# Redesigning a minibinder against a nucleoside triphosphate pyrophosphohydrolase

The target is nucleoside triphosphate pyrophosphohydrolase from a Gammaproteobacteria bacterium.

Target sequence: MKTNDQEHIDSELGDLLFAVANLSRFRKRESAELLLARATKKFKRRFAFIEKKLAEQNRVPEKCTLEELDALWNEAKKQESHSK

Starting binder sequence: SERAELLLLFISFAIEFARYLESRGGDGDDDDIEDLLEFVASVLLFANGDASLRRQRIWFRMAGRRIASRHPDASDVVKRGDEYIEELDRLLS

Modelled complex:
């Protein structure tokens, strides 16, 4: 893959962002940029939680089943709802 | 390159899921849209070099599993998710 790979990737990213913008109209009419910024923050936080939990057990995500990773993701989600 | 091929697969999967949700006429719930946005965020972080191939492989596999569990009647998306996981395993082996 060469220079056309980057142009192809840019085109596909544009299509993806367009699809996200279409769907964002269902999320309280917020802009796609704002929704993506929030999702990025959530993703980083939740993945860091998973990595920390596993590291405490001397484990890595790559050695876990997808079922276990999904359960840890949901656990991270629940911890975020425990606000003060 | 392997990185470019993986990125295109991740993008293609996300587009297919987004179009599936769109085809339901906005019937996708907040959890479906949230999963899409989280997966797109992981793709953008990978595109920017912020995530390793190892991390992206994990999230791609999780996304496919979550879609398959919530949308068993979305046969094209489920089949594509399985194919993406197999392709990812082949490319990273």
């Amino acid at each position: 893959m060469k220079t056309n790979d980057q142009e192809h990737i840019d085109s596909e990213l544009g299509d993806l962002l367009f699809a996200v913008a279409n769907l964002s109209r269902f999320r309280k009419r917020e802009s796609a940029e704002l929704l993506l910024a929030r999702a990025t923050k959530k993703f980083k936080r939740r993945f860091a939680f998973i990595e920390k939990k596993l590291a405490e057990q001397n484990r890595v995500p790559e050695k876990c089943t997808l079922e276990e990773l999904d359960a840890l993701w949901n656990e991270a989600k629940k911890q975020e709802s425990h606000s003060k | 390159s392997e990185r470019a091929e993986l990125l295109l697969l991740f993008i293609s999967f996300a587009i297919e899921f987004a179009r599936y949700l769109e085809s339901r006429g906005g019937d996708g719930d907040d959890d479906d849209i949230e999963d899409l946005l989280e997966f797109v965020a992981s793709v953008l972080l990978f595109a920017n070099g912020d995530a390793s191939l190892r991390r992206q492989r994990i999230w791609f596999r999780m996304a496919g599993r979550r879609i398959a569990s919530r949308h068993p009647d979305a046969s094209d998306v489920v089949k594509r998710g399985d194919e993406y996981i197999e392709e990812l395993d082949r490319l990273l082996s």

Every structure and binding outcome here comes from computation, not from laboratory measurement.

## 1. Position 55

Q: Which direction does predicted binding move when the binder swaps arginine 55 to glutamine?

A: Nowhere; it stays about flat, and the starting design stands. On the binder's third helix, Arg55 lies against target Phe47 and forms a salt bridge with target Glu51. Neutral glutamine keeps only the ring contact, which suggests that the charge is dispensable in this design.

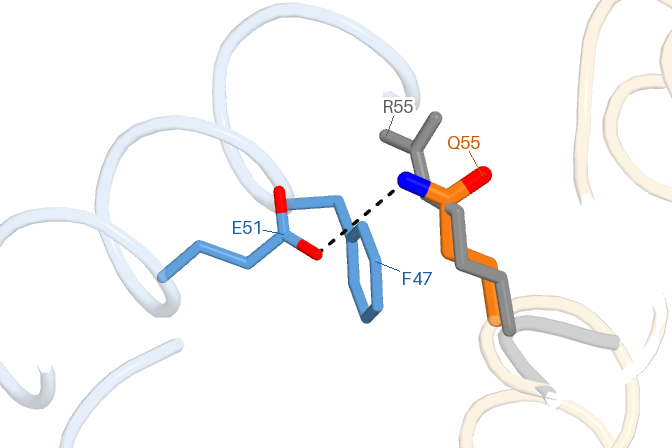
Arginine 55 to glutamine, with the old side chain in gray, the new one in orange, and target Phe47 and Glu51 in blue. Here and below, any dashes link polar atoms that lie close in one sampled model; only those that persist from model to model count as bonds in the text.

## 2. Position 4

Q: Would the alanine 4 to asparagine variant be expected to bind more weakly than the starting design, or more strongly?

A: Probably neither; the two are roughly equal, so alanine stays. This residue, early in the binder's first helix, trades a contact with target Asp5 for one with target Ile9, apparently an even exchange.

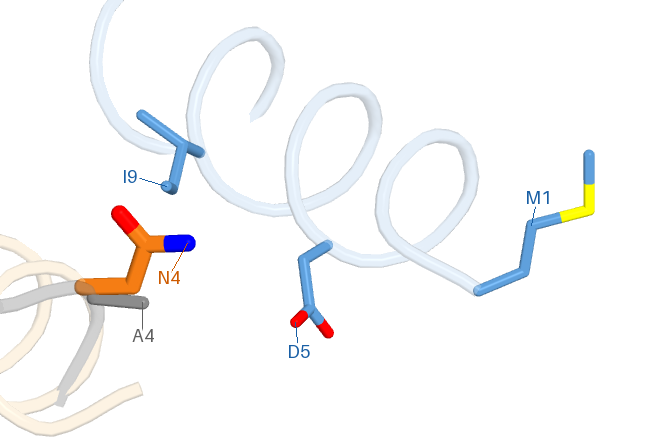
Alanine 4 to asparagine, with target Met1, Asp5 and Ile9.

## 3. Positions 7, 31 and 65

Q: Does swapping leucine 7 to phenylalanine, aspartate 31 to serine and arginine 65 to tyrosine sacrifice predicted binding strength?

A: No, strength is preserved, but without a gain the swaps are dropped. Binder Phe7 keeps target Ile9 and adds Leu13, while binder Tyr65 keeps target Leu66 and adds Glu67 and Asp70. Position 31 has no steady partner either way. The rings reach more of the target, to no net benefit.

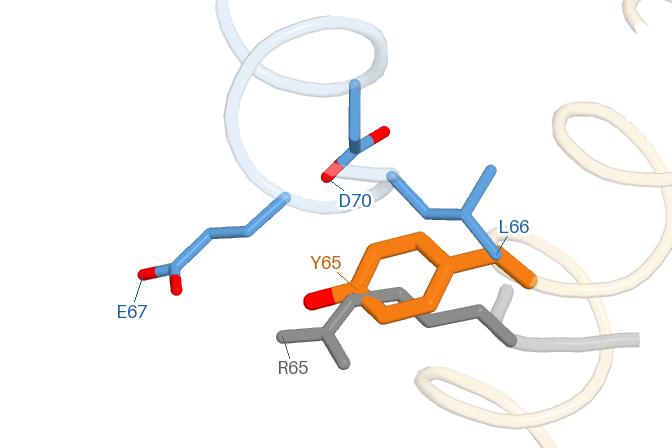
Arginine 65 to tyrosine, with target Leu66, Glu67 and Asp70.

## 4. Position 55

Q: Does arginine 55 to methionine leave the binder's predicted affinity intact?

A: Yes, affinity is about the same, and the starting design remains. Like glutamine, methionine rests on target Phe47 and gives up the salt bridge to target Glu51. A flexible, unbranched side chain seems sufficient here.

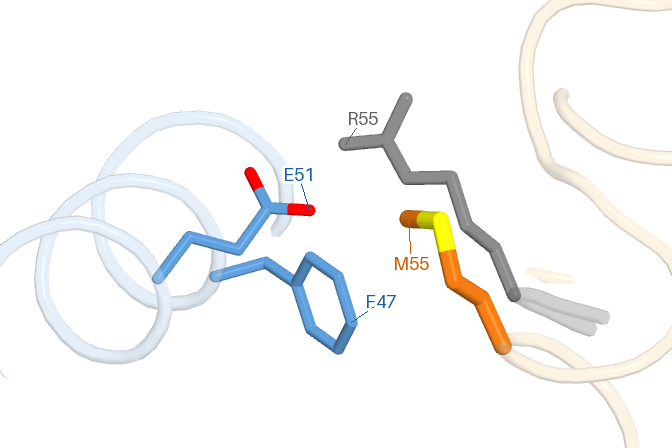
Arginine 55 to methionine, with target Phe47 and Glu51.

## 5. Position 34

Q: Which direction does computed binding move with glutamate 34 to aspartate?

A: Upward, making this the best design so far. On the binder's second helix, Glu34 forms salt bridges with target Lys42 and Arg46. Aspartate carries the same charge on a shorter arm and only grazes Lys42, so the contacts do not explain the gain.

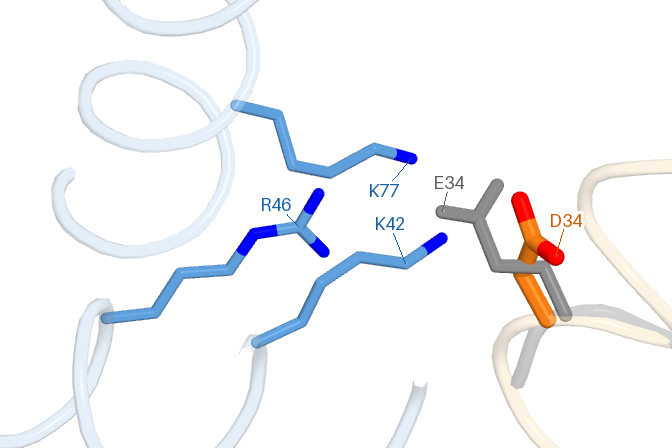
Glutamate 34 to aspartate, with target Lys42, Arg46 and Lys77.

## 6. Positions 14 and 45

Q: Would alanine 14 to arginine with leucine 45 to arginine give weaker predicted binding than the best design so far, or stronger?

A: Weaker, most likely, and neither swap is kept. Binder Leu45 nestles among target Thr40, Phe43 and Lys44, whereas arginine just brushes Thr40. Binder Arg14 still meets target Leu16 but brings bulk and charge to a nonpolar spot. Either swap could be responsible.

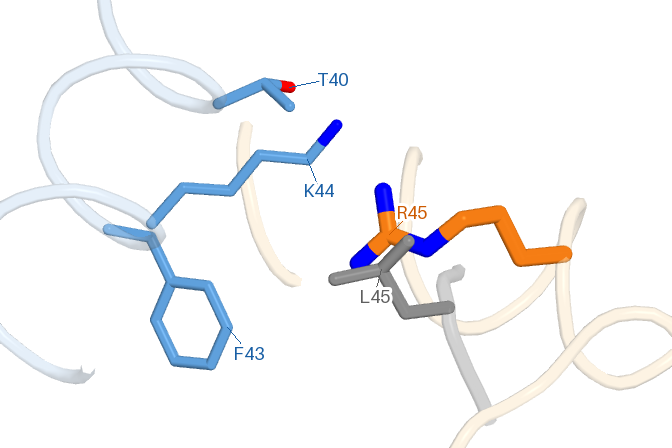
Leucine 45 to arginine, with target Thr40, Phe43 and Lys44.

## 7. Position 58

Q: Does isoleucine 58 to arginine sacrifice modelled binding strength?

A: No, strength improves, and Arg58 is carried forward. On the binder's third helix, isoleucine lies against target Pro61 and Glu62. Arginine keeps the Glu62 contact and donates a hydrogen bond to the backbone of target Cys64. Its reach and polar tip may be what helps in this design.

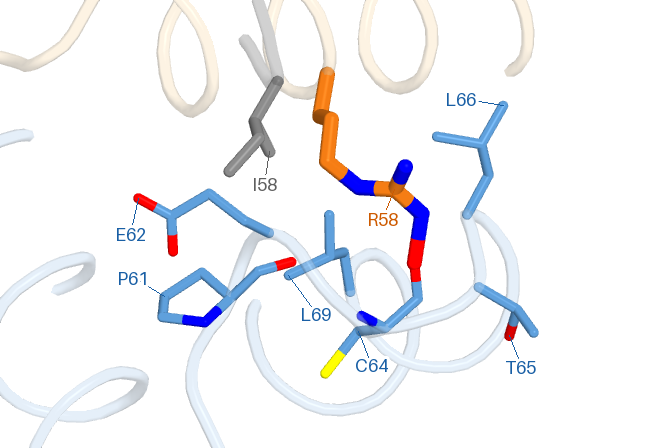
Isoleucine 58 to arginine, with target residues including Pro61, Glu62 and Cys64.

## 8. Positions 42 and 62

Q: Do serine 42 to leucine and methionine 62 to tyrosine leave predicted affinity intact?

A: No, affinity actually increases by a wide margin, and both swaps are kept. Binder Met62 touches target Leu69, Asp70 and Trp73. Tyrosine spreads across target Phe43, Phe47, Leu66, Leu69 and Trp73 and makes a hydrogen bond to Asp70. A ring tipped with a hydroxyl plausibly suits this oily patch with its acidic edge. Binder Leu42 meanwhile gives target Phe43 a greasier neighbor than serine, so the credit cannot be assigned to either swap alone.

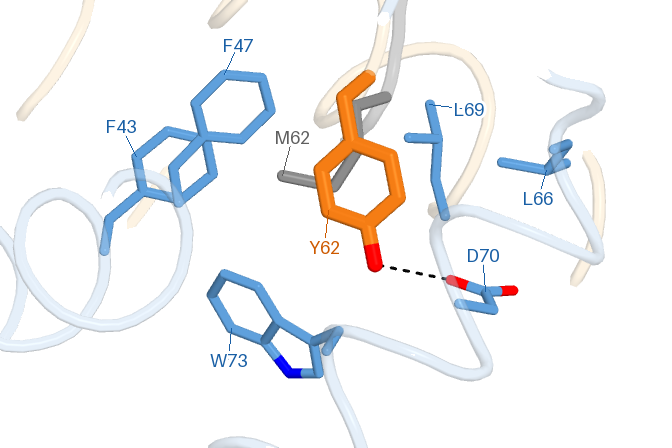
Methionine 62 to tyrosine, with the old binder overlaid on the new pose, beside target Phe43, Phe47, Leu66, Leu69, Asp70 and Trp73.

## 9. Position 63

Q: Which direction does predicted binding move with alanine 63 to asparagine?

A: Steeply downward, so alanine stays. The methyl group of binder Ala63 sits against target Phe43, while asparagine finds no lasting contact. A larger, polar side chain probably fits poorly so close to that ring.

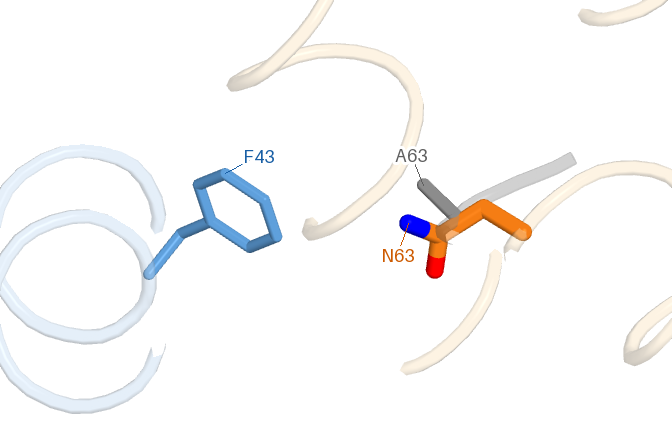
Alanine 63 to asparagine, with target Phe43.

## 10. Positions 1, 14 and 42

Q: Would serine 1 to glutamate, alanine 14 to serine and leucine 42 to phenylalanine together make predicted binding weaker, or stronger?

A: Much weaker, most likely, and the variant is set aside. Beforehand, binder Ser1 skims target Asp5, binder Ala14 meets target Leu16, and binder Leu42 meets target Phe43. The variant cannot be placed reliably on the target, so its contacts are unknown. Polarity at 14 or crowding at 42 are only guesses at the cause.

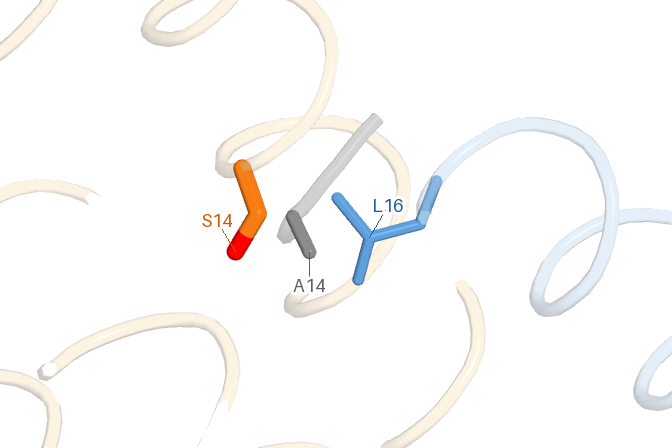
Alanine 14 to serine, with target Leu16.

## 11. Position 44

Q: Does leucine 44 to phenylalanine sacrifice computed binding strength?

A: No, strength is preserved, though the swap is not adopted. On the binder's second helix, Leu44 lightly touches target Leu13 and Leu36. Phenylalanine settles against target Leu13 and Leu17, but the closer fit brings no clear advantage.

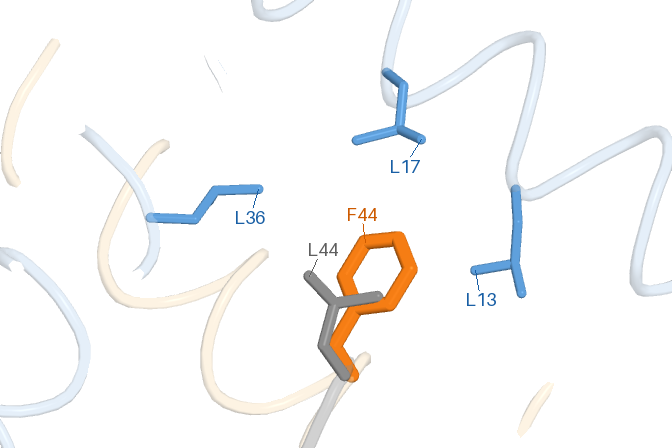
Leucine 44 to phenylalanine, with target Leu13, Leu17 and Leu36.

## 12. Positions 38, 55 and 66

Q: Do glutamate 38 to tyrosine, arginine 55 to histidine and arginine 66 to leucine leave predicted affinity intact?

A: No, affinity drops sharply, and none is kept. Binder Glu38 pairs with target Lys42 and touches Phe43 and Trp73; tyrosine retains only Phe43. Binder His55 loses the salt bridge to target Glu51, and binder Leu66 leaves target Trp73 for a faint contact with Asp70. Losing charge pairs and packing together may explain the fall, but no swap can be singled out.

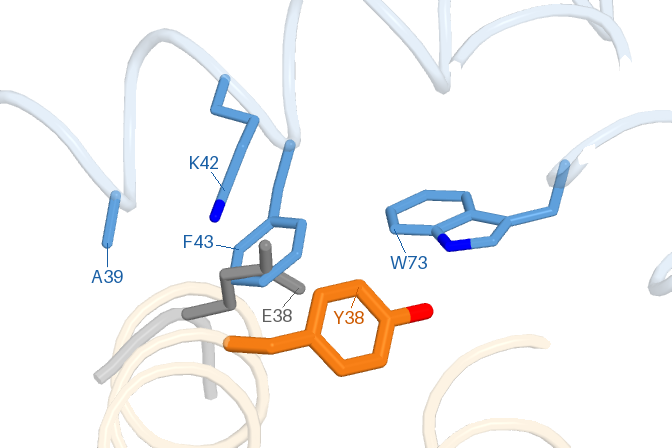
Glutamate 38 to tyrosine, with target Ala39, Lys42, Phe43 and Trp73.

## 13. Position 14

Q: Which direction does modelled binding move with alanine 14 to methionine?

A: Far downward, so alanine is retained. Both side chains touch target Leu16, but contacts shift elsewhere: binder Ile15 moves from target Glu12 to Asp15, and binder Ile33 loses target Leu23. Since methionine is nonpolar too, the likely problem is size, which may nudge the helices out of position.

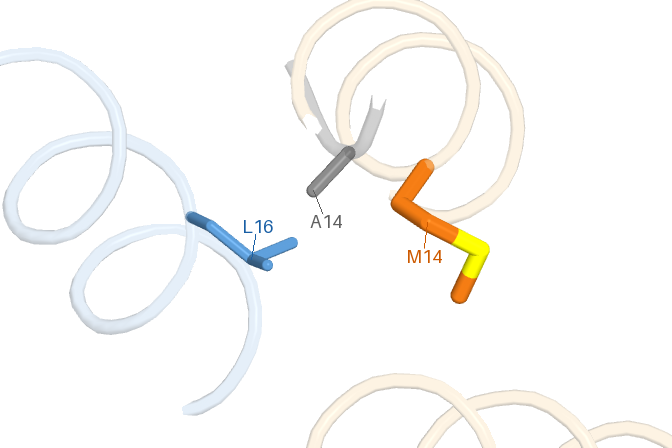
Alanine 14 to methionine, with target Leu16.

## 14. Positions 58 and 62

Q: Would arginine 58 to methionine with tyrosine 62 to tryptophan be expected to weaken binding, or strengthen it?

A: Weaken it greatly, most likely, and both swaps are discarded. In the best design so far, binder Arg58 forms salt bridges with target Glu51 and Glu62, which methionine cannot make. Binder Trp62 stays on target Leu66, Leu69 and Trp73 but loses Phe43, Phe47 and the hydrogen bond to Asp70. The larger ring may fit poorly, though it is not tested alone.

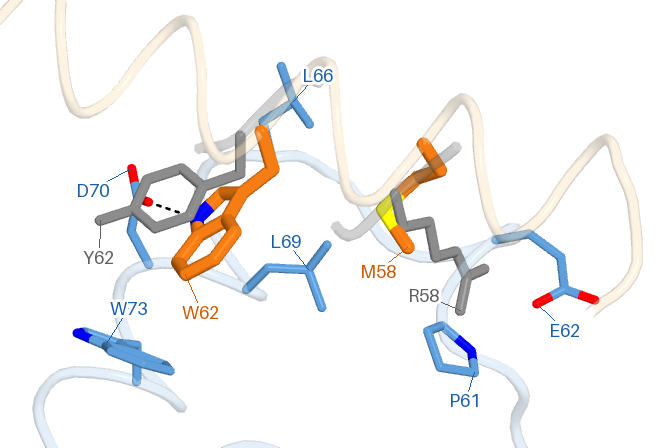
Tyrosine 62 to tryptophan and arginine 58 to methionine, with the old binder overlaid on the new pose, beside target Pro61, Glu62, Leu66, Leu69, Asp70 and Trp73.

## 15. Position 55

Q: Does arginine 55 to tyrosine sacrifice predicted binding strength?

A: Yes, a great deal, so arginine stays. Tyrosine exchanges the salt bridge with target Glu51 for contact with target Phe43 and Phe47. Glutamine and methionine lose that bridge harmlessly in the starting design, so charge may not be the whole story. The rigid ring may crowd a patch that binder Trp59 and Tyr62 now occupy.

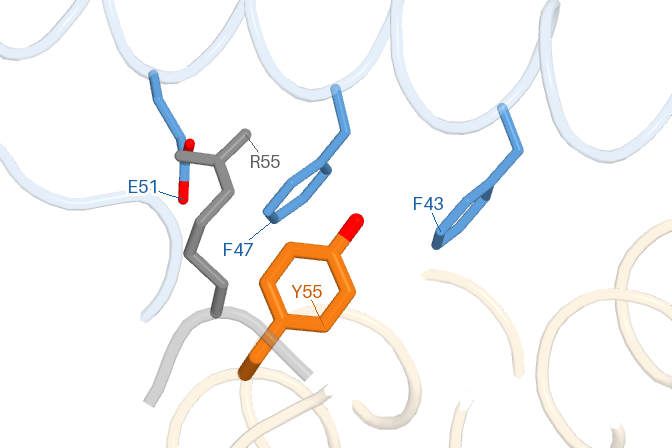
Arginine 55 to tyrosine, with target Phe43, Phe47 and Glu51.

## 16. Position 58

Q: Does arginine 58 to leucine leave computed affinity intact?

A: Yes, affinity is essentially intact, and the design keeps arginine. Leucine holds the contacts with target Phe47, Pro61 and Glu62 without the salt bridges to Glu51 and Glu62. Binder Arg54 takes up a bridge to target Glu62, which may compensate. A charge at 58 therefore looks optional at this stage.

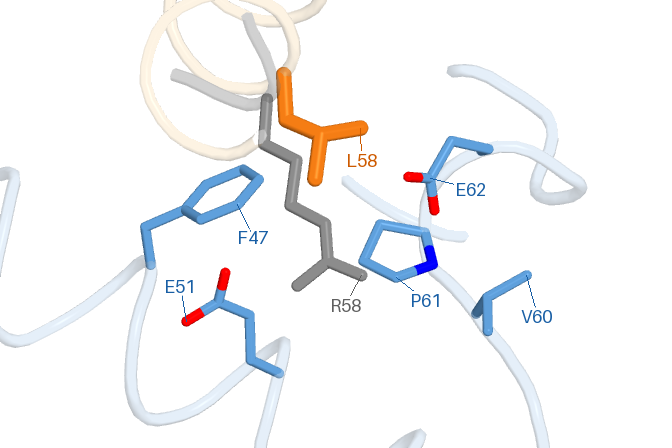
Arginine 58 to leucine, with target Phe47, Glu51, Val60, Pro61 and Glu62.

## 17. Positions 28, 30 and 47

Q: Which direction does predicted binding move with glycine 28 to isoleucine, aspartate 30 to serine and alanine 47 to arginine?

A: Upward, and all three are carried forward. Binder Ile28, in a loop, comes just within reach of target Leu23, and binder Arg47, on the second helix, leans on target Leu13. Neither position has a steady contact beforehand. Binder Ser30 grazes target Arg27, as aspartate does. Extra cover for the target's leucines may help, but the individual effects are unresolved.

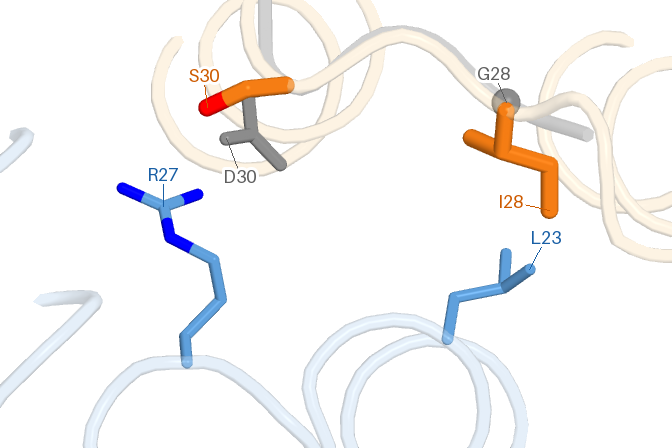
Aspartate 30 to serine and glycine 28 to isoleucine, with target Leu23 and Arg27.

## 18. Position 15

Q: Would the isoleucine 15 to methionine variant be predicted to bind more weakly than the best design so far, or more strongly?

A: Probably neither; they are roughly equal, and isoleucine stays. Either residue rests on target Leu16, which binder Ile11 also reaches in the variant. The two nonpolar side chains, similar in size, appear interchangeable here.

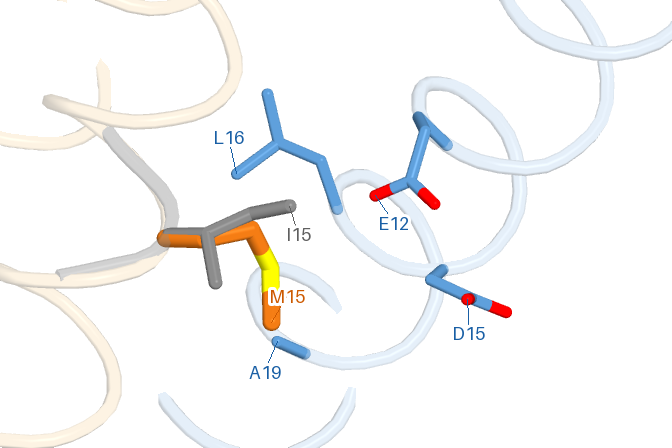
Isoleucine 15 to methionine, with target Glu12, Asp15, Leu16 and Ala19.

## 19. Positions 37 and 59

Q: Does swapping leucine 37 to alanine and tryptophan 59 to tyrosine sacrifice modelled binding strength?

A: Yes, strength is sacrificed, and neither swap is kept. Binder Ala37 still touches target Leu35 but no longer reaches Leu36. Binder Tyr59 keeps target Phe43 and Phe47 but loses Lys44. Both side chains shrink and probably bury less surface, so either could account for the loss.

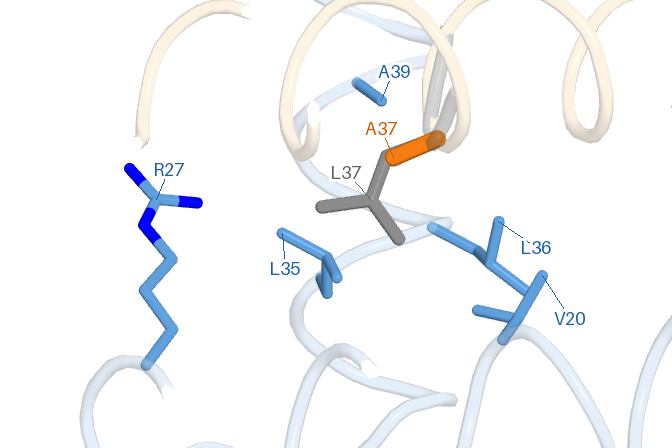
Leucine 37 to alanine, with target residues including Leu35, Leu36 and Ala39.

## What this target wants from a binder

The overall best is variant 17, predicted to bind far better than the starting design. It combines Ile28, Ser30, Asp34, Leu42, Arg47, Arg58 and Tyr62.

Final binder sequence: SERAELLLLFISFAIEFARYLESRGGDIDSDDIDDLLEFVALVLLFRNGDASLRRQRRWFRYAGRRIASRHPDASDVVKRGDEYIEELDRLLS

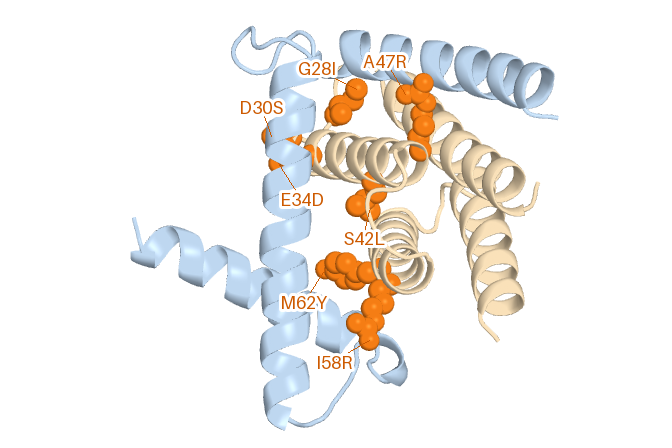
The whole final complex, with the target in pale blue, the binder in pale orange, and side chains that differ from the start as orange spheres.

The predictions favor close nonpolar cover of target Phe43, Phe47 and Trp73, supplied by binder Leu42, Trp59 and Tyr62, with the tyrosine also hydrogen-bonding to target Asp70. Binder Leu37 and Leu45 extend that cover over target Leu35, Leu36 and Thr40. The evidence for all these positions comes from combined swaps. Single swaps favor small alanines at binder positions 14 and 63, facing target Leu16 and Phe43, and allow isoleucine or methionine at 15.

Around this core, the favored binder places acidic Asp34 and Glu38 near target Lys42, with aspartate preferred to glutamate at 34. Binder Arg55 and Arg58 face the acidic patch of target Glu51 and Glu62, although leucine serves about as well at 58, and flexible neutral residues are tolerated at 55 in the starting design.

The predictions argue against bulk at 14, a larger polar residue at 63 and a ring at 55. Less certainly, they disfavor charge at 45, tryptophan at 62 and smaller side chains at 37 and 59. Simply touching more of the target does not ensure a predicted gain.